# Designing an antibody Fv against a BrnT family toxin

Target, a BrnT family toxin from Pseudomonadota (possibly one domain of it): MDIEYDPAKDLANLAKHGLSLARAAELDVRAYIADDRFSEPRFRLYGYIDGEACCVAGTMRGETIRVISLRRAHAKEMRRYV

Starting Fv, numbered sequentially along each chain (H: heavy, L: light; target residues have no prefix): VH: QVQLQQSDAELVKPGASVKISCKASGYKGNVYTMHWVKQKPEQGLEWIGYIIPVMDMIKYNEKFKGKATLTADKSSSTAYMQLNSLTSEDSAVYFCKMNPPKYWGQGTTLTVSS VL: DIVMTQSQKFMSTSLGNRVSVTCKASQNIGKYLAWFQQKPGQSPKTLIYSATTRKSGVPDRFTGSGSGTDFTLTINNVQSEDLAEYFCQQSYSDPSTFGGGTKLEIK

Predicted structure:
């Protein structure tokens, strides 16, 4: 996965979720959920990083995924979307 | 090593359709963009469009809407481009390009002749 | 559409020399520019992306510079295997567009 992110958001994500945004590139994607509420297309990707259920929130920036956040996904989310 | 293998050269008559394939092997992820590019000997390179298979996301250069249709088979990591209503202007070499890892396929030569 | 102009269609040089291939965009494209090498009878290869970043495996004698509208690919210590055509491409705005190419000959 070709990604980019704001370094300030990476530090915030690490502090809040214990995960660097850089690790989004490791996601084995199982589900894609579009979010049409924004003028810039946004989406969530659900999948696994090293066997852990994770959710990446992002947007497209040209050919690159701009990562907004990365967190562990709840089991309910995985059952609903994956 | 990631490898992109495109289907063989095609010789076809005007008005026909063709489907060019691009099979990826050796990539250790499931999120990638597959681009398609047209190259004519004296006219350079033109971007046709892309597909992101895991997102079912497709974008076309407006110039190629209606001419090209992009699809993919996620289970076999194979992207396809169908070209319709062929004319001599469609004679070219067609490349797939995968990002990541920013590799190009070997090209598929299409010759449209009467 | 953003027009990418490579004003030099042909360049000739000698082994060991330094050569610069230029590319100009019709509007500001930031750093969303790539350089490709295409040897005769082969598919293109990515050399540089994001204007200045060398792709893994590309010799360090290839350098990219510039941003905005004016971009340069510099080849230091030209080798015989550098006989090729060089293209720029912008990926800032759809449709993505390519320069017309610059053919490098080695005396």
């Amino acid at each position: 996965m070709d990604i980019e992110y704001d370094p300030a958001k990476d530090l915030a994500n690490l502090a809040k979720h214990g995960l660097s945004l850089a690790r989004a590139a490791e996601l084995d994607v199982r589900a894609y959920i579009a979010d049409d509420r924004f003028s810039e297309p946004r989406f969530r990707l659900y999948g696994y990083i090293d066997g852990e259920a994770c959710c990446v929130a992002g947007t497209m920036r040209g050919e690159t995924i701009r990562v907004i956040s990365l967190r562990r996904a709840h089991a309910k989310e995985m059952r609903r979307y994956v | 090593q990631v490898q992109l293998q495109q289907s063989d050269a095609e010789l076809v008559k005007p008005g026909a359709s063709v489907k060019i394939s691009c099979k990826a092997s050796g990539y250790k992820g499931n999120v990638y963009t597959m681009h398609w590019v047209k190259q004519k000997p004296e006219q350079g390179l033109e971007w046709i469009g892309y597909i992101i298979p895991v997102m079912d996301m497709i974008k076309y250069n407006e110039k190629f809407k209606g001419k090209a249709t992009l699809t993919a088979d996620k289970s076999s990591s194979t992207a396809y481009m169908q070209l319709n209503s062929l004319t001599s202007e469609d004679s070219a070499v067609y490349f797939c390009k995968m990002n990541p890892p920013k590799y190009w396929g070997q090209g598929t030569t299409l010759t449209v002749s009467s | 559409d953003i027009v990418m102009t490579q004003s030099q269609k042909f360049m000739s040089t000698s082994l060991g020399n330094r050569v610069s291939v230029t590319c100009k965009a019709s509007q500001n494209i930031g750093k969303y520019l790539a350089w490709f090498q295409q040897k005769p009878g082969q598919s293109p290869k990515t050399l540089i992306y994001s204007a200045t970043t060398r792709k893994s495996g590309v010799p360090d004698r290839f350098t990219g510079s510039g941003s905005g509208t004016d971009f340069t690919l510099t080849i230091n210590n030209v080798q015989s295997e550098d006989l090729a055509e060089y293209f720029c491409q912008q990926s800032y705005s759809d449709p993505s567009t390519f320069g017309g190419g610059t053919k490098l000959e080695i005396k």

Nothing was measured in a lab: the structures are computed, and each effect was called from a prediction of the interface.

## The Glu63 loop and the heavy-chain CDRs

Round 1 made H:H35T/L:S91G, and the calculation favored the pair over the starting design. In CDR-H1, H:Thr35 hydrogen-bonded to and packed against Glu63, as the histidine had. In CDR-L3, L:Ser91 had only grazed Gly62 and Glu63, whereas L:Gly91 formed a backbone-to-backbone hydrogen bond with Gly62. H:Thr33 also engaged Glu63, and H:Tyr50 settled against Met60. Smaller residues may have let this target loop sit closer, though neither edit can be credited alone. Both were carried forward as the baseline.

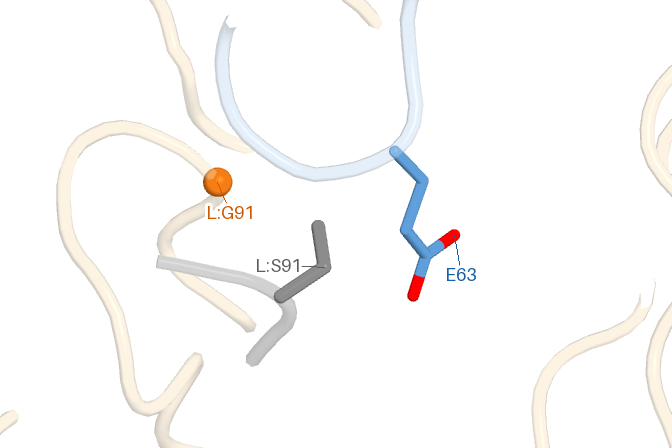
L:S91G near Glu63, with the old side chain in gray, the new one in orange and the target's residues in blue. Dashes in these pictures mark polar contacts in a single prediction; the discussion ignores those that don't recur across predictions.

Round 2 tried H:V54I/H:P100Y, which was predicted to be harmless but no real gain. In CDR-H2, H:Ile54 packed against Val29, which the valine had only brushed. In CDR-H3, H:Tyr100 lay against Asp2 much as the proline had, while the bond from L:Gly91 to Gly62 disappeared. The extra bulk seemed to be tolerated, and the baseline stayed as it was.

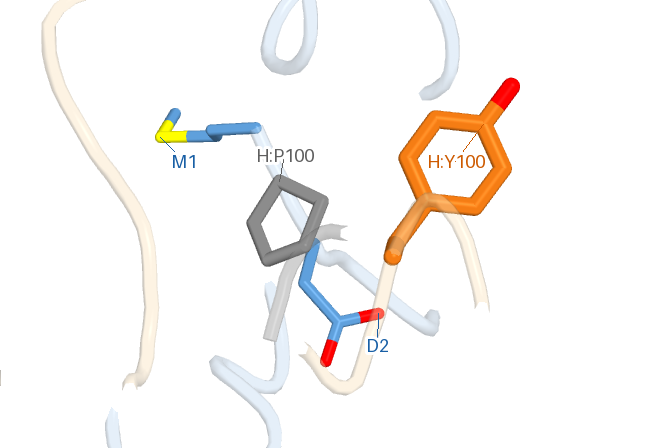
H:P100Y beside Met1 and Asp2.

In round 3, H:M55Y was strongly disfavored by the calculation. H:Met55 in CDR-H2 had nestled against Tyr32, Phe43 and Leu45, a hydrophobic patch on the target's strands. With tyrosine, the complex could not be placed reliably, so there were no new contacts to read. A flexible methionine can probably mold itself to this patch in a way that a rigid, hydroxyl-tipped ring cannot.

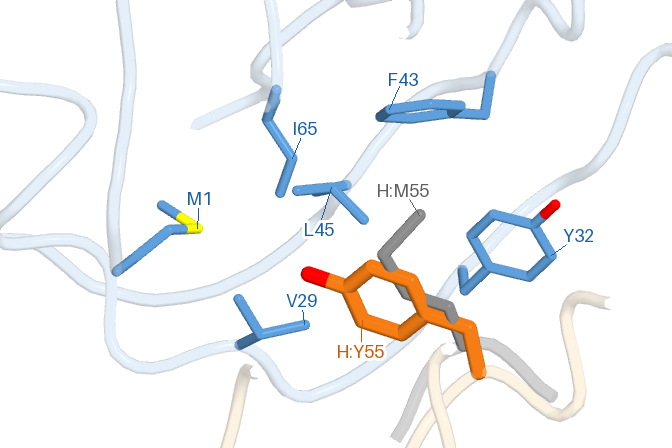
H:M55Y with Val29, Tyr32, Phe43, Leu45 and Ile65.

Round 4's edit, H:Y50D, was predicted to be very harmful. The CDR-H2 tyrosine had packed on Met60, and aspartate instead put a negative charge near Glu63. H:Thr33 and H:Thr35 lost contacts with that glutamate, although H:Asn99 picked some up and H:Tyr27 bonded to the Met1 backbone. Lost packing and charge repulsion likely both contributed.

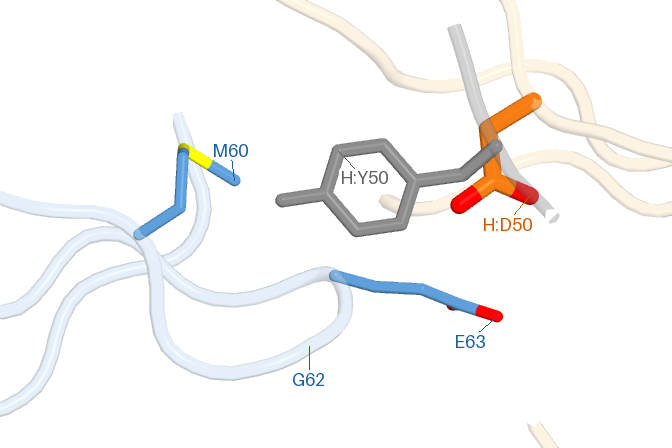
H:Y50D near Met60, Gly62 and Glu63.

Round 5 combined H:V31S/H:N99D, and the calculation came out heavily against it. H:Val31 in CDR-H1 had packed on Met1 and Val29, while H:Asn99 in CDR-H3 had hydrogen-bonded to Asp2. The edited Fv gave no trustworthy arrangement with the target. Removing a hydrophobic contact and adding an acid beside Asp2 are both plausible causes, and this round could not separate them.

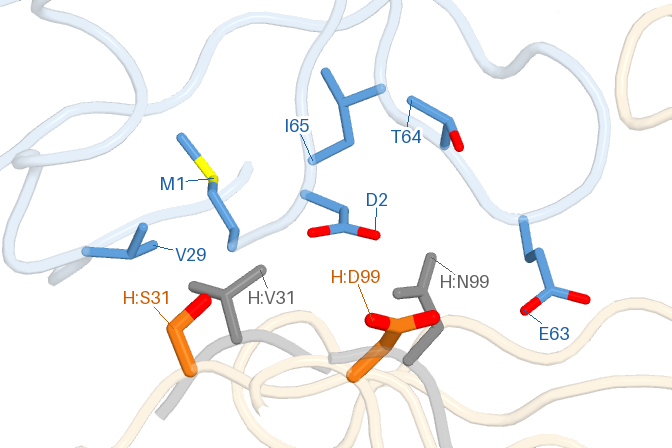
H:N99D and H:V31S, with Met1, Asp2, Val29 and Glu63.

## CDR-L3 and the residues facing Gly62 and Glu63

H:T35E/L:G91D, in round 6, was predicted to be harmful. H:Glu35 replaced the threonine's hydrogen bond to Glu63 with a close approach of like charges. L:Asp91 packed on Gly62 and hydrogen-bonded to the Glu63 backbone, but it too brought a carboxylate near that glutamate. H:Tyr50 also left Met60. As in round 4, crowding Glu63 with acid appeared to be costly.

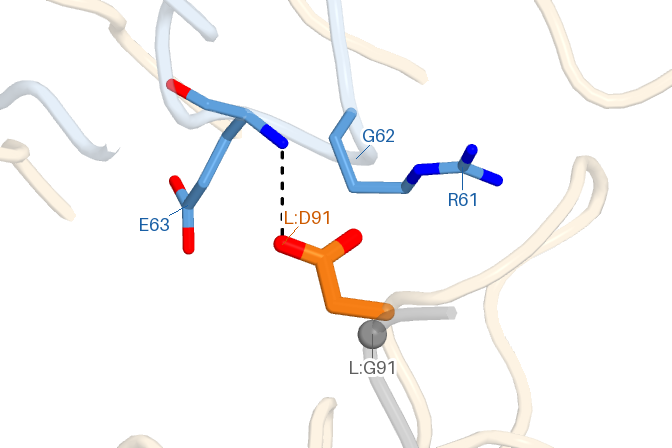
L:G91D next to Arg61, Gly62 and Glu63.

Round 7 made the single edit L:P95T, which was strongly favored by the calculation. Neither proline nor threonine at this CDR-L3 position touched the target consistently, and the bond between L:Gly91 and Gly62 was lost. The contacts therefore do not explain the gain. Proline restricts the backbone, so replacing it may have let the loop take a more suitable shape. L:Thr95 joined the baseline.

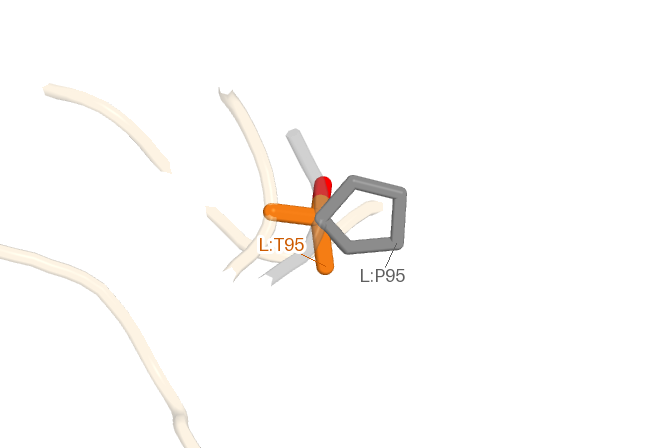
L:P95T, with no target residue close enough to be drawn.

## CDR-H1 and CDR-H3, from the target's N-terminus to Glu63

Round 8 tested H:G29S/H:K102Y, a pair predicted to do considerable harm. H:Gly29 in CDR-H1 had made no lasting target contact, and serine only grazed Met1. H:Lys102 in CDR-H3 had formed a salt bridge with Asp2, whereas tyrosine found no steady partner. Losing a positive charge at the acidic N-terminus was a likely cost, but the serine's share was unknown at this point.

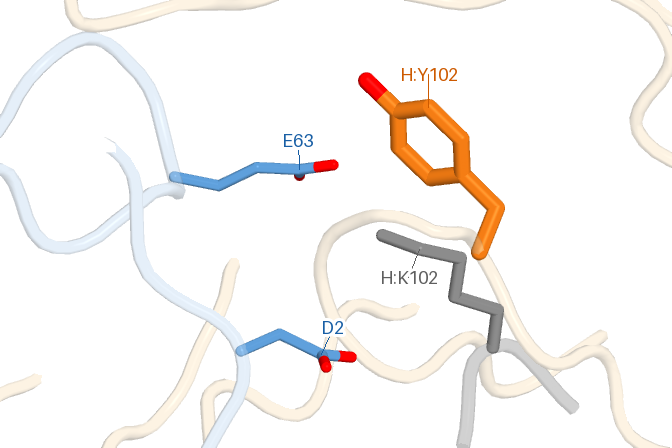
H:K102Y with Asp2 and Glu63.

In round 9, the calculation disfavored H:T33I. The CDR-H1 threonine had hydrogen-bonded to the backbone of Glu63, while isoleucine made only glancing contact with Met60 and Glu63. H:Asn99 gained a bond to that backbone, but H:Tyr50 stopped packing on Glu63. Both side chains are beta-branched, so the missing hydroxyl, perhaps along with the added bulk, is the natural explanation.

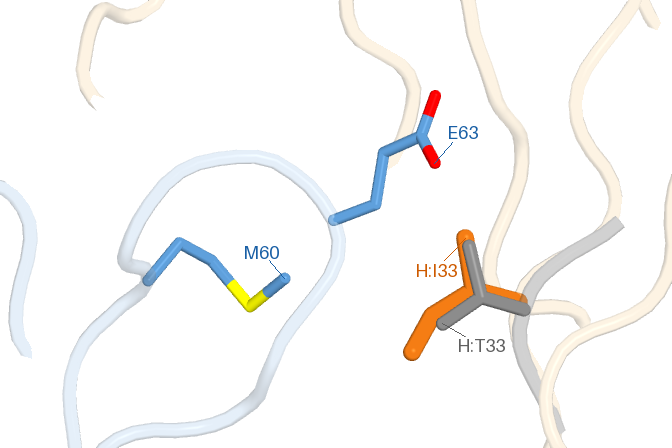
H:T33I beside Met60 and Glu63.

Round 10 applied H:T35H/H:N99S and was predicted to be very harmful. The restored histidine still bonded to and packed on Glu63, and H:Ser99 kept the hydrogen bond to Asp2 without the asparagine's packing. The larger changes lay nearby: Glu63 lost its hydrogen bonds with H:Thr33 and framework H:Trp47, and its salt bridge with H:Lys97. New bonds from H:Tyr50 and L:Tyr92 to the Gly62 backbone apparently did not compensate. The bulkier histidine may have displaced Glu63 from its other partners.

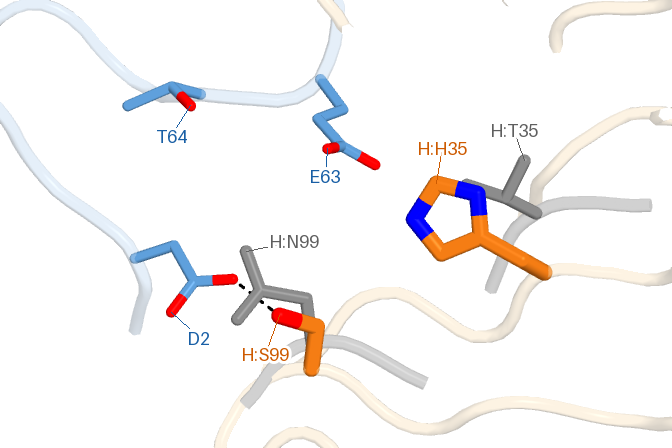
H:T35H and H:N99S, with Asp2, Glu63 and Thr64.

Round 11 brought together H:G29S/H:T35H, which the calculation also strongly disfavored. The baseline had H:Gly29 clear of the target and H:Thr35 holding Glu63, but the edited complex was too uncertain to interpret. Each edit had already appeared in a poorly rated pair, so either could have been responsible.

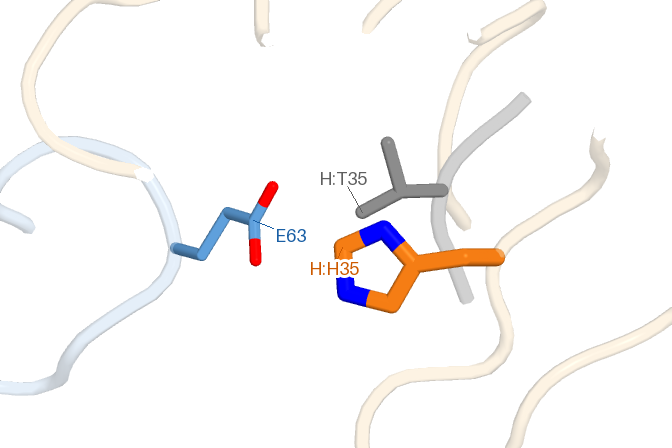
H:T35H near Glu63.

Round 12 took H:G29S alone, and it was predicted to be harmful. Serine again just brushed Met1, which does little to explain the result. Glycine may permit a CDR-H1 backbone shape that serine resists. The drop was smaller than in rounds 8 and 11, suggesting that H:K102Y and H:T35H had each added a cost of their own.

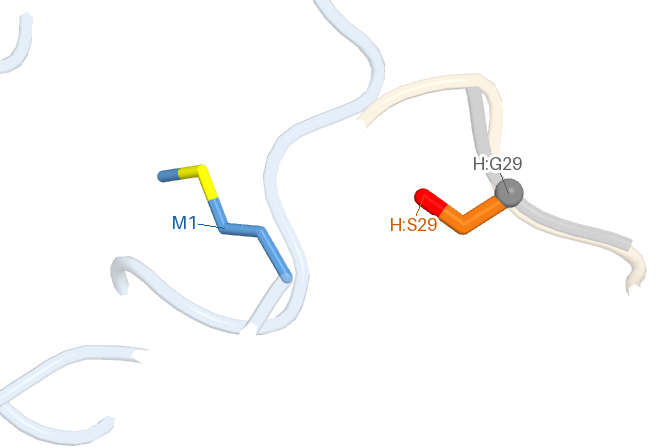
H:G29S beside Met1.

## Around Arg61 and Met60

Round 13 paired H:N99S/L:Y92N, and the pair was predicted to be helpful. In CDR-L3, L:Tyr92 had packed on Arg61 and bonded to it through its own backbone; L:Asn92 hydrogen-bonded to Arg61 through its side chain. H:Ser99 gave up the contact with Asp2, H:Val31 left Val29, and L:Gln89 gained a hydrogen bond to Glu63. The better-surrounded glutamate may account for the gain, though neither edit was isolated. Serine at H:99 was acceptable here, which cast further suspicion on the histidine in round 10. Both edits entered the baseline.

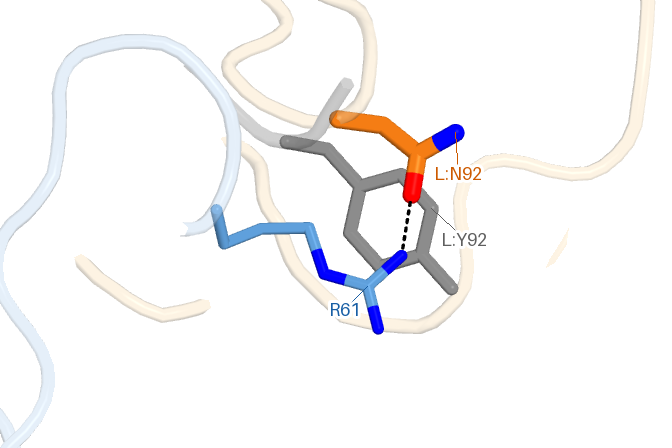
L:Y92N next to Arg61.

In round 14, L:Y32L was heavily disfavored by the calculation. This CDR-L1 tyrosine had packed against Arg61 and Arg66, whereas leucine scarcely reached Glu4 and Arg61. CDR-H1 contacts changed too, with H:Tyr27 losing its bond to the Ala25 backbone and H:Val31 moving from Leu45 to Met1 and Val29. An aromatic face suits arginine's flat, charged end, and hydrophobicity alone seemed no substitute.

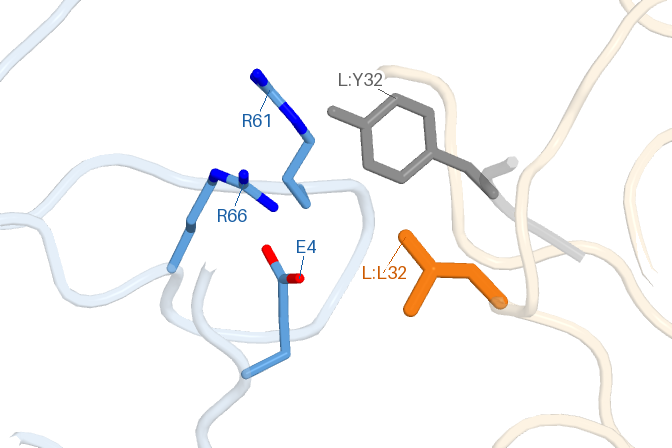
L:Y32L with Glu4, Arg61 and Arg66.

Round 15 tried L:Y32T at the same position, and it too was predicted to be very harmful. Threonine only skimmed Arg61 and lost Arg66, despite new contacts from H:Tyr50 to Gly62 and from H:Met57 to Met60. Since neither an aliphatic nor a small hydroxyl-bearing residue could stand in, the tyrosine's ring and reach were probably what mattered.

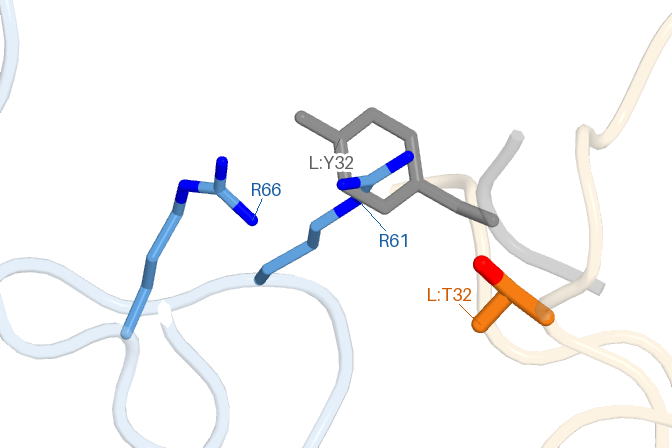
L:Y32T with Arg61 and Arg66.

Round 16 made H:Y50W/L:N92D, which the calculation strongly disfavored. H:Trp50 packed on Met60 and Glu63 as the tyrosine had, and L:Asp92 turned the hydrogen bond with Arg61 into a salt bridge. However, the Fv shifted on the target, and CDR-H1 traded contacts with Ala25, Asp28 and Leu45 for others with Met1 and Val29. Either the larger ring or the new charge could have driven the shift, so locally attractive contacts were a poor guide.

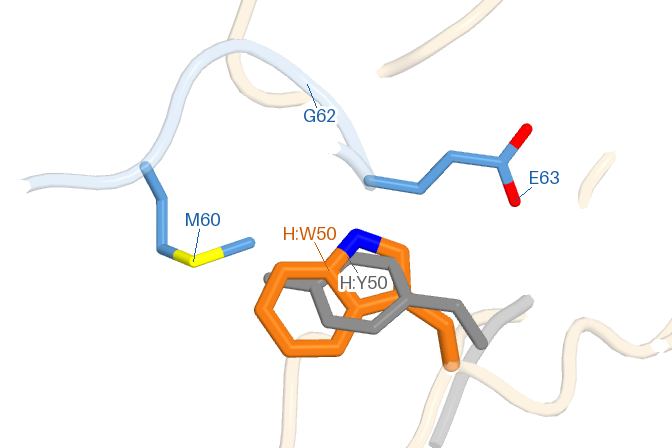
H:Y50W near Met60, Gly62 and Glu63.

## The whole interface

The best design was the round 13 baseline, carrying H:H35T/H:N99S/L:S91G/L:Y92N/L:P95T. The calculation favored it by a wide margin over the start and modelled its interface confidently.

Final sequence: VH: QVQLQQSDAELVKPGASVKISCKASGYKGNVYTMTWVKQKPEQGLEWIGYIIPVMDMIKYNEKFKGKATLTADKSSSTAYMQLNSLTSEDSAVYFCKMSPPKYWGQGTTLTVSS VL: DIVMTQSQKFMSTSLGNRVSVTCKASQNIGKYLAWFQQKPGQSPKTLIYSATTRKSGVPDRFTGSGSGTDFTLTINNVQSEDLAEYFCQQGNSDTSTFGGGTKLEIK

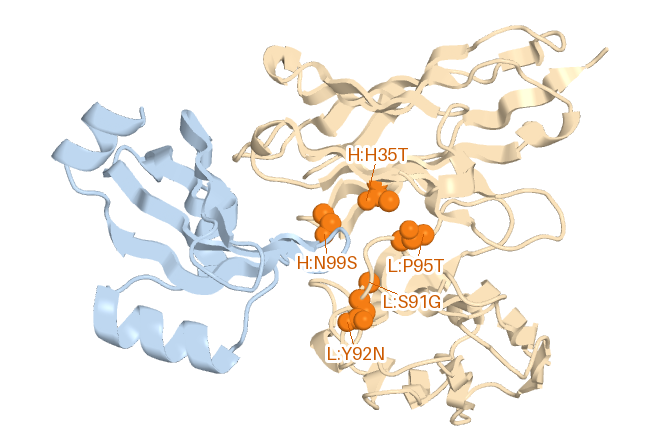
The final complex, with the target in pale blue, the binder in pale orange and the side chains that differ from the start as orange spheres.

The predictions favor surrounding Glu63 with hydrogen-bond donors and a positive charge: small threonines at H:33 and H:35, supported by H:Trp47, H:Lys97 and L:Gln89. Designs that put acids near Glu63, isoleucine at H:33 or histidine back at H:35 all fared worse.

On the target's strands, they favor flexible H:Met55 over tyrosine against Tyr32, Phe43, Leu45 and Ile65, with H:Tyr50 lying across Met60 and Glu63. Arg61 and Arg66 appear to want the aromatic face of L:Tyr32, with neutral L:Asn92 bonding to Arg61.

The target's other acidic residues pair with lysines in the final model: Asp2 with L:Lys55, Glu4 with H:Lys102, and Glu26 and Asp50 with H:Lys28. Of these lysines, only H:Lys102 was varied, and the results support keeping it.

Finally, the predictions favor glycine at H:29 and threonine over proline at L:95, although neither steadily touches the target, probably because they shape the loops that do.